The target is an RNA polymerase sigma-70 region 2 domain-containing protein from an unclassified Pseudonocardia, and the sequence used may be just one domain of it. The binding site is largely helical and mixes hydrophobic and charged side chains.

Target sequence: MTMPASTQHHLDSDSTDALLTATGLGDLDAFAAFYDRTAATVFGMLDTGTQATERVYLSVWRAAPEFRPSRRSAYATLMMAIRRELADQFLRHGQLEA

The binder is a nanobody whose binding loops are CDR1, CDR2 and CDR3. Numbering is sequential along each chain and follows no antibody scheme.

Starting nanobody: EVQLQESGGGLVQAGGSLRLSCAASGRNVFFAAMGWFRQAPGKEREFVAEIRMITGRTYYADSVKGRFTISRDNAKNTVYLQMNSLKPEDTAVYYCAASEDLSDTYDYWGQGTQVTVSS

All structures and binding effects here come from computation, not from experiment. Each mutant is made from, and compared with, the best design so far, which at first is the starting nanobody.

## L102R

Q: What happens with L102R, in CDR3?

A: The mutant is predicted to bind much more weakly and is dropped. Leu102 rests against target Gln51, Glu54 and Arg55, whereas the arginine version cannot be placed reliably. A positive charge beside target Arg55 may be unfavorable, despite the neighboring glutamate.

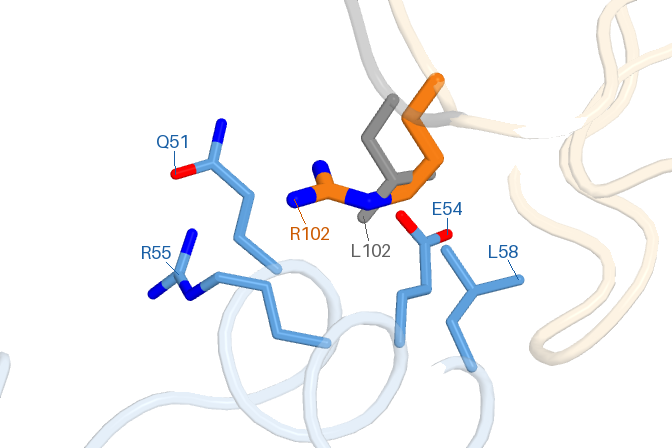
L102R is shown with the old side chain in gray, the new one in orange, and target Gln51, Glu54, Arg55 and Leu58 in blue. Each close-up shows one of several predicted models, with close polar atoms joined by dashes; the text counts only contacts that most of the models share.

## T55I

Q: How does T55I, in CDR2, fare?

A: Predicted binding is about the same, so Thr55 stays. Isoleucine still touches target Glu54 but lacks threonine's hydrogen bond to it, suggesting that this bond is dispensable here.

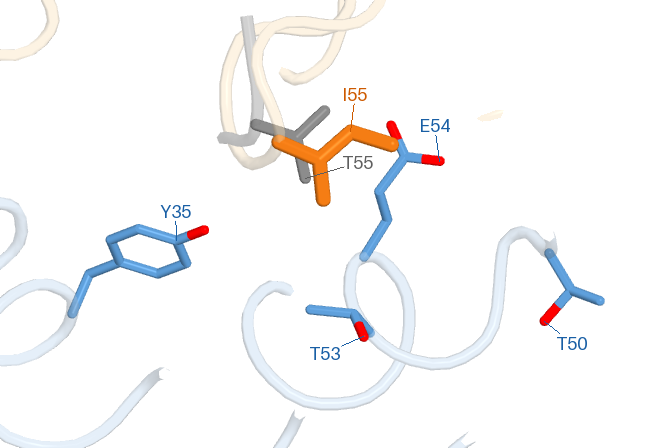
T55I is shown near target Thr50 and Glu54.

## N28T/F30L/T55S

Q: What does N28T/F30L/T55S do across CDR1 and CDR2?

A: It leaves predicted binding essentially unchanged and is not kept. Thr28 meets target Gly26, Leu28 and Trp61, where Asn28 only grazes the surface. Leu30 retains the hydrophobic partners of Phe30, and Ser55 retains the hydrogen bond to target Glu54. Binder Leu102 leaves target Arg55, so gains and losses may cancel.

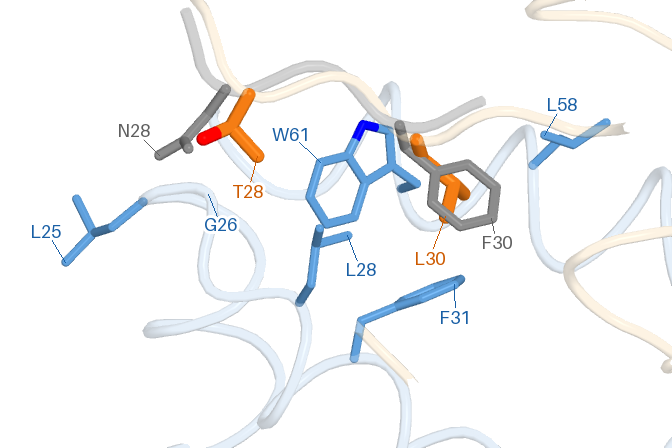
F30L and N28T appear with target Gly26, Leu28, Phe31, Leu58 and Trp61.

## R57Y

Q: What is the effect of R57Y, in CDR2?

A: The mutant is expected to bind about equally well, and Arg57 stays. The arginine only brushes target Thr50 and Glu54, and tyrosine makes no lasting contact, so little seems to be at stake.

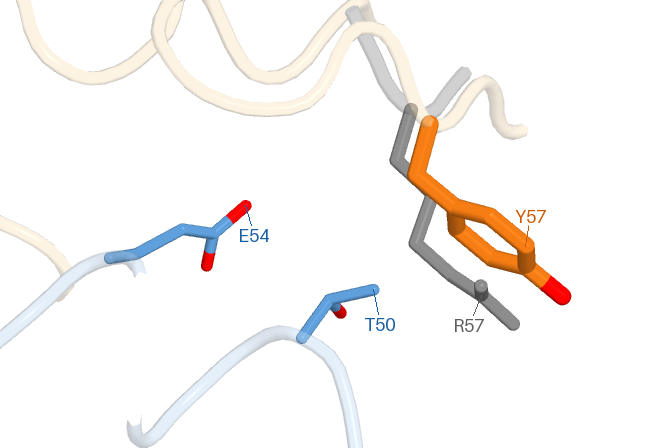
R57Y is drawn beside target Thr50 and Glu54.

## F30L/D101E/T105S

Q: What comes of F30L/D101E/T105S, in CDR1 and CDR3?

A: It is predicted to bind far more weakly and is discarded. Beforehand, Phe30 sits among target Leu28, Phe31, Leu58 and Trp61, while Asp101 and Thr105 make little or no contact. Each swap is chemically modest, yet no dependable complex emerges, and none can be blamed alone.

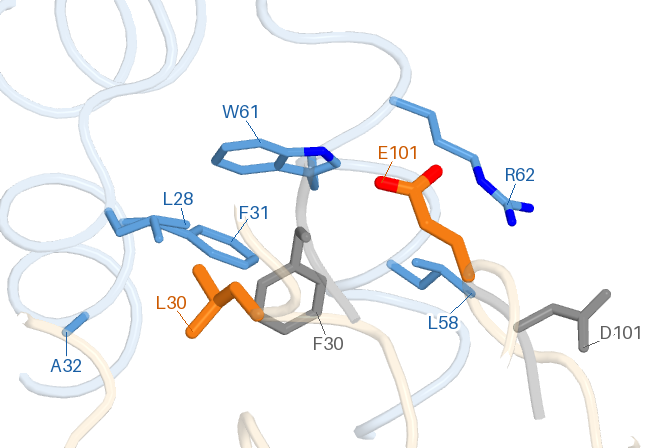
F30L and D101E are laid onto the earlier pose, near target Phe31, Trp61 and Arg62.

## N28R/S99A

Q: How does the design respond to N28R/S99A, in CDR1 and CDR3?

A: It is predicted to bind more tightly and becomes the best design so far. Asn28 merely skims target Leu25 and Gly26. The longer Arg28 hydrogen-bonds to the backbone of target Thr23, Gly24 and Trp61 and lies against Pro65, which suits arginine's several donor groups. Ala99, like Ser99, makes no steady contact. Elsewhere, binder Asp101 gains a salt bridge to target Arg62, while binder Ala32 leaves target Leu58.

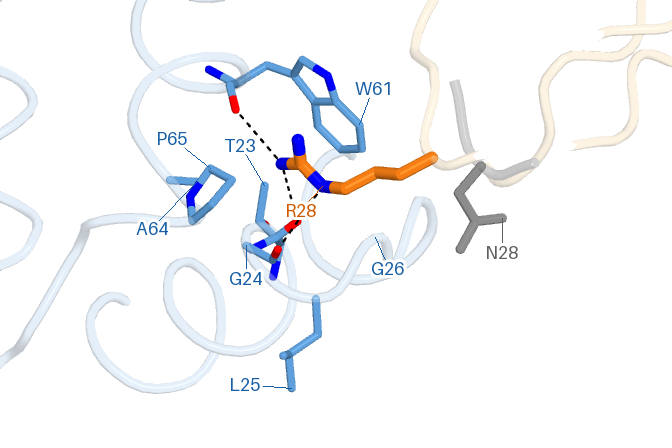
N28R is shown with target Thr23, Gly24, Trp61 and Pro65.

## V29Y/D101Q

Q: What about V29Y/D101Q, in the same two loops?

A: Much weaker binding is predicted, and neither substitution is kept. Neutral Gln101 cannot form the salt bridge to target Arg62, and Tyr29 loses valine's faint contacts. Binder Arg28 also loses its bond to target Gly24. Any of these could contribute.

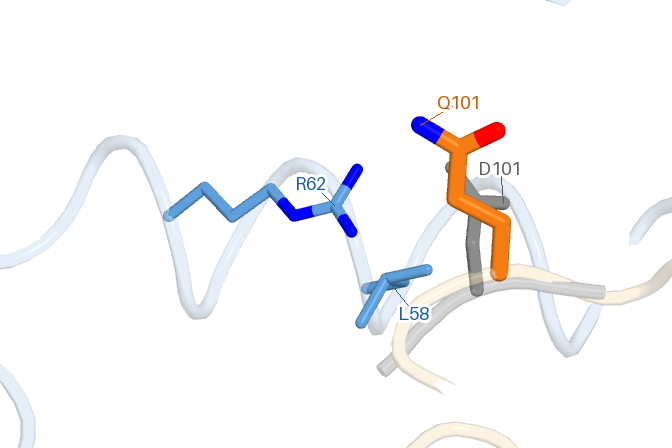
D101Q appears beside target Leu58 and Arg62.

## R28N

Q: What if R28N restores the original CDR1 residue while Ala99 remains?

A: The mutant is predicted to bind more weakly, so Arg28 stays. Asparagine makes a backbone hydrogen bond to target Leu25 but lacks arginine's wider network. This isolates position 28 and supports crediting arginine in the earlier gain.

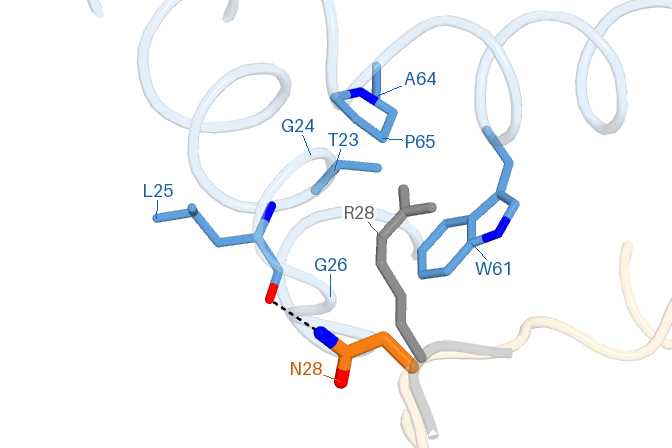
R28N is drawn with target Thr23, Gly24, Leu25 and Trp61.

## R28K/L102V

Q: How does R28K/L102V, in CDR1 and CDR3, compare?

A: It is computed to bind much more weakly and is set aside. Lys28 keeps the charge but loses the backbone bonds, while Val102 touches target Glu54 as leucine does. The site probably favors arginine's branched head over charge alone, although valine may share the blame.

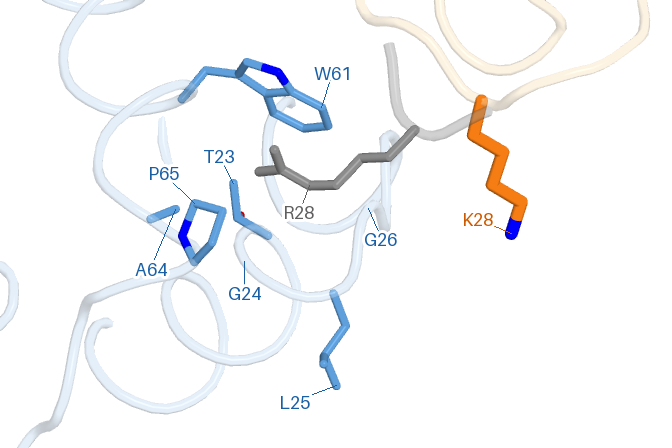
R28K is shown near target Gly24, Gly26 and Trp61.

## T55S/T105S

Q: What follows from T55S/T105S, which trims a methyl group each from CDR2 and CDR3?

A: Predicted binding is far weaker, so both threonines stay. Ser55 still hydrogen-bonds to target Glu54 and adds contact with target Thr50, while position 105 has no steady contact either way. The contacts do not explain the drop.

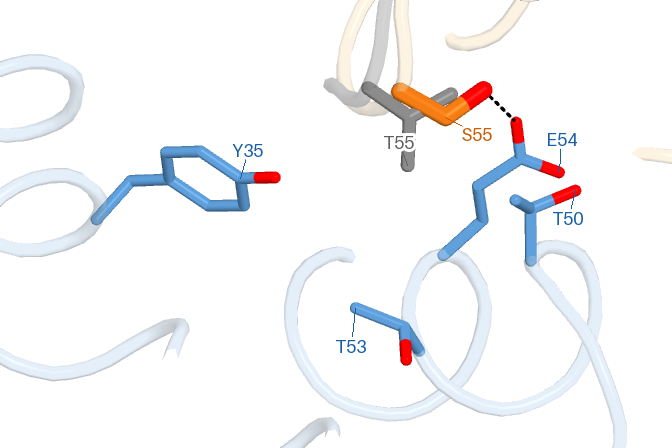
T55S appears with target Thr50 and Glu54.

## I54Y

Q: What does I54Y do in CDR2?

A: The mutant is predicted to bind much more weakly and is rejected. Binder Ile54 nestles among target Tyr35, Glu54, Tyr57 and Leu58. With tyrosine, no convincing arrangement is found, perhaps because the ring is too bulky.

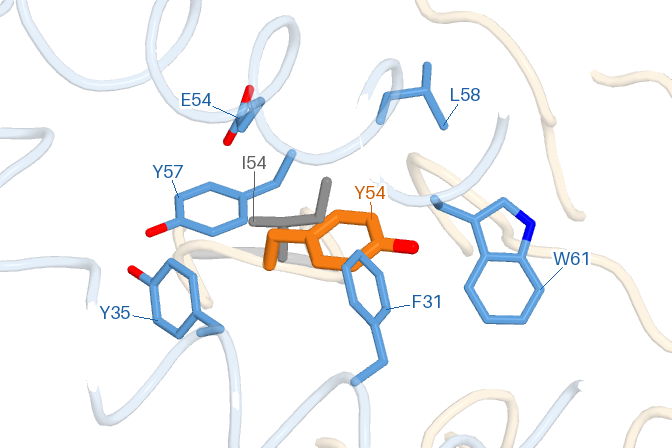
I54Y is laid onto the earlier pose, among target Tyr35, Glu54, Tyr57 and Leu58.

## E100D

Q: How does E100D, which shortens a CDR3 side chain, turn out?

A: Tighter binding is predicted, making this the best design so far. The backbone hydrogen bond to target Arg62 persists. Binder Phe30 and Ala32 gain contact with target Leu58, although binder Asp101 loses its salt bridge. The shorter side chain may let CDR1 settle closer.

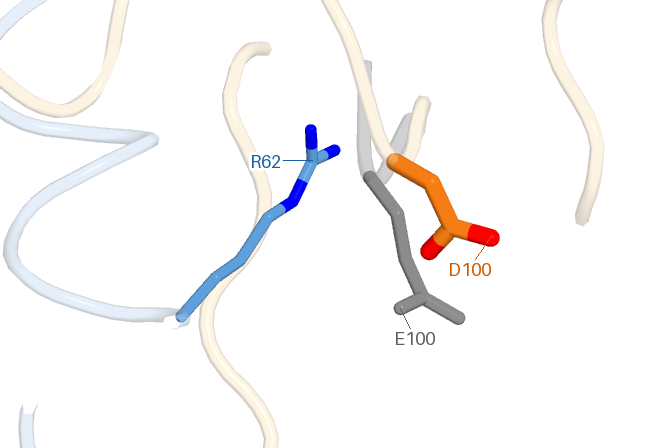
E100D is drawn beside target Arg62.

## F30L/I54N

Q: What results from F30L/I54N, in CDR1 and CDR2?

A: This pair is expected to bind far more weakly and is dropped. Phe30 and Ile54 cover adjoining hydrophobic surfaces that share target Leu58, and the mutant has no reliable placement. F30L is tolerated in one earlier combination, so polar Asn54 is the likelier cause, though it is not tested alone.

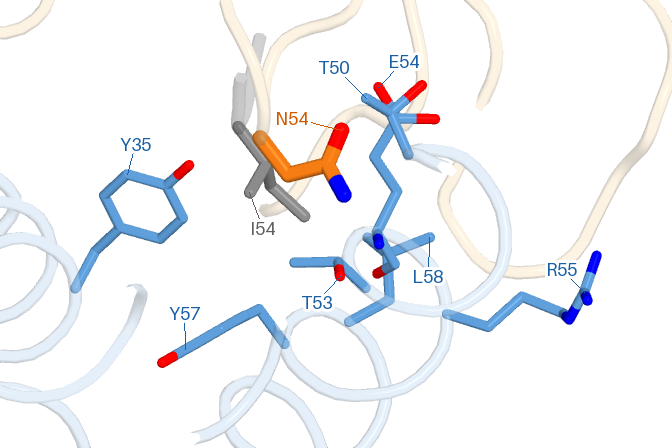
I54N is overlaid on the earlier pose, near target Tyr35, Tyr57 and Leu58.

## F30Q

Q: What happens when CDR1 carries F30Q?

A: The nanobody is predicted to bind much more weakly, so Phe30 stays. Its ring lies against target Leu28, Phe31, Leu58 and Trp61, whereas glutamine yields no trustworthy complex. A polar amide probably suits this oily patch poorly.

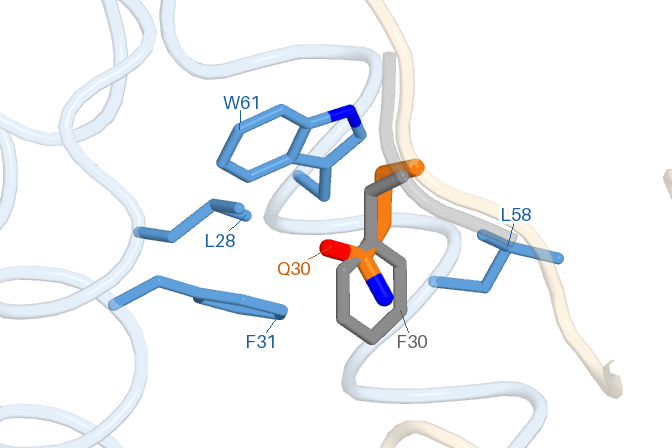
F30Q is shown with target Leu28, Phe31, Leu58 and Trp61.

## R52Q

Q: What is the outcome of R52Q, in CDR2?

A: Modelled binding is far weaker, and Arg52 is retained. Arginine forms a salt bridge with target Glu54, which the shorter, neutral glutamine hardly reaches. Binder Ala32 also leaves target Leu58. A new bond from binder Arg57 to the backbone of target Thr48 apparently cannot compensate.

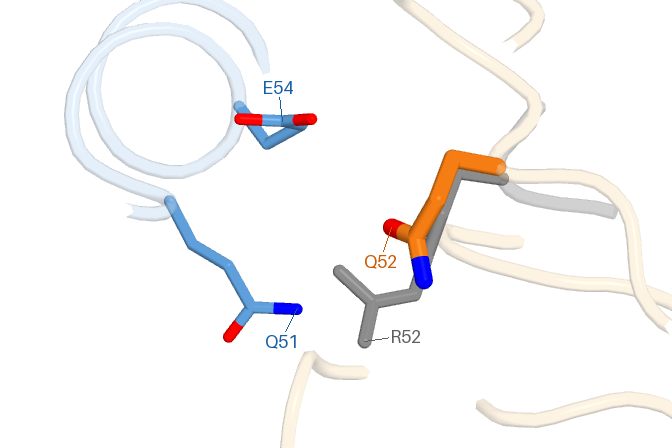
R52Q appears near target Gln51 and Glu54.

## D101E

Q: How does D101E, in CDR3, fare on its own?

A: It is predicted to bind much more weakly and is not kept. Asp101 only grazes target Arg62, while Glu101 gains a hydrogen bond to target Trp61 and a backbone one to Arg62. However, binder Arg28 loses its bonds to target Gly24 and Trp61. The new contacts seem to displace more valuable ones.

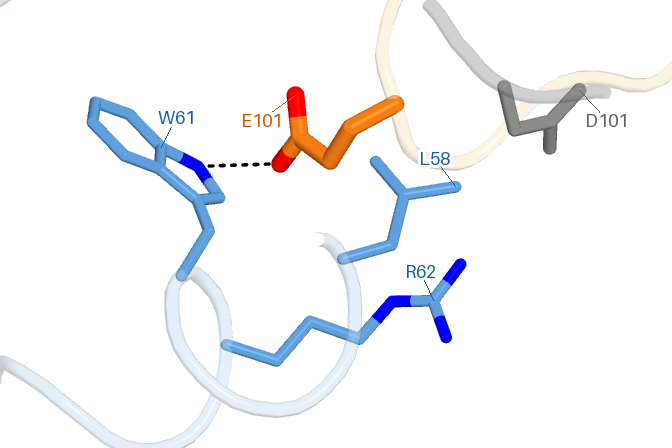
D101E is shown near target Trp61 and Arg62, with the old binder laid onto the new pose.

## R52K/R57K

Q: What does R52K/R57K do to CDR2?

A: The mutant is predicted to bind more weakly, so both arginines stay. Lys52 touches target Glu54 without the salt bridge, while Lys57 makes fuller contact with target Thr50. As with R52Q, the lost bridge is a plausible cause.

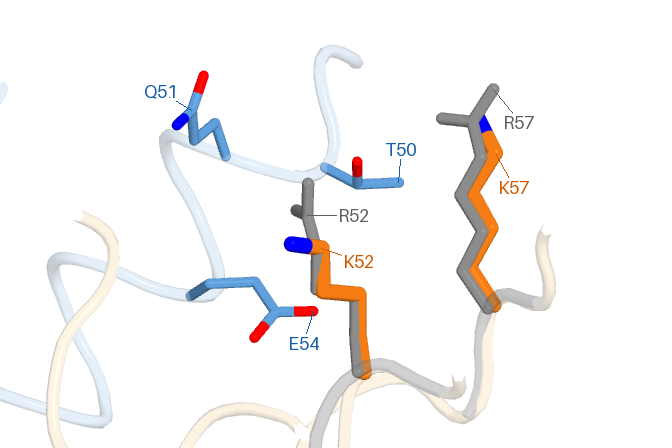
R52K and R57K are drawn with target Thr50, Gln51 and Glu54.

## F30Y/R57Y/D100N

Q: What happens when F30Y/R57Y/D100N changes all three loops?

A: The mutant is predicted to bind more tightly and becomes the best design so far. Tyr30 keeps an aromatic ring on the same hydrophobic patch, and Asn100 keeps the backbone bond to target Arg62. Binder Tyr57 now rests on target Thr50, which arginine only brushes. That may help, but R57Y alone is neutral in the starting design, and no single substitution can take the credit.

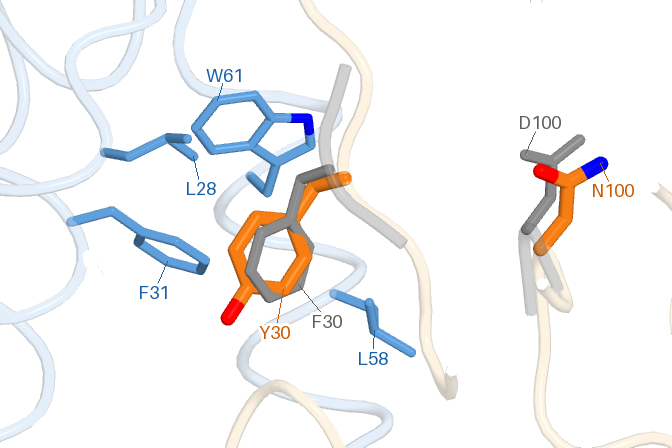
F30Y and D100N are shown with target Leu28, Phe31, Leu58 and Trp61.

## T55S/L102V

Q: How does T55S/L102V, in CDR2 and CDR3, compare?

A: Weaker binding is predicted, and the pair is dropped. Ser55 keeps the bond to target Glu54, and Val102 adds target Glu54 and Arg55 to leucine's contact with Gln51. However, binder Tyr30 and Ala32 leave target Leu58, and binder Ile54 leaves target Phe31. These hydrophobic losses may outweigh the local gains.

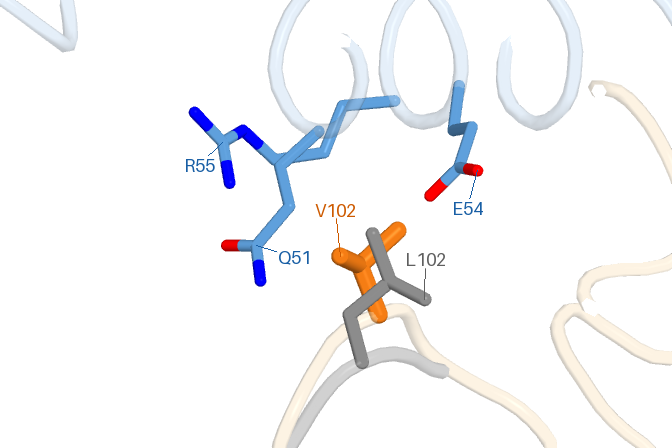
L102V appears beside target Gln51, Glu54 and Arg55.

## The overall best design

The best design carries N28R/F30Y/R57Y/S99A/E100N relative to the start. It is predicted to bind much more tightly than the starting nanobody, and its interface is modelled with confidence.

Final sequence: EVQLQESGGGLVQAGGSLRLSCAASGRRVYFAAMGWFRQAPGKEREFVAEIRMITGYTYYADSVKGRFTISRDNAKNTVYLQMNSLKPEDTAVYYCAAANDLSDTYDYWGQGTQVTVSS

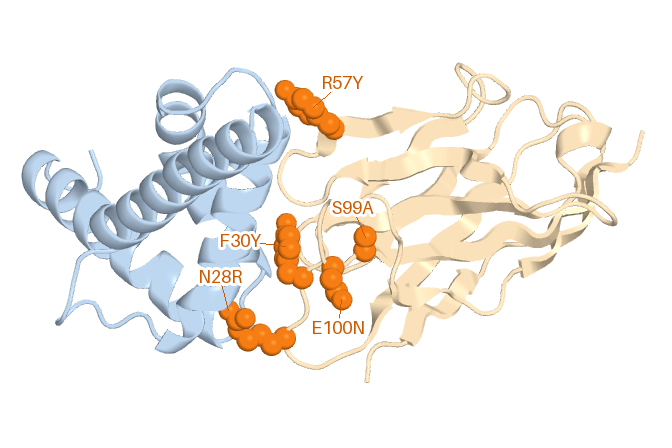
The final complex is shown with the target in pale blue, the binder in pale orange, and side chains that differ from the start as orange spheres.

## What this target wants

The predictions favor a hydrophobic center, with an aromatic ring at binder position 30 against target Leu28, Phe31, Leu58 and Trp61, and isoleucine at binder position 54 on the adjoining surface. They also favor two binder arginines: Arg28 to bond with the target backbone, and Arg52 to pair with target Glu54. Lysine reproduces neither interaction in the mutants tried.

Binder position 100 bonds through backbone and appears not to need a charge. The best design also has Thr55, Tyr57, Asp101 and Leu102, although isoleucine at 55 and arginine at 57 do about as well in the starting design.

The predictions argue against amides at binder positions 30 and 54, tyrosine at 54, glutamate at 101 and arginine at 102. Both mutants containing T105S also fare poorly, for no clear reason. Added contacts appear not to pay when they disturb the Arg28 network or the hydrophobic center.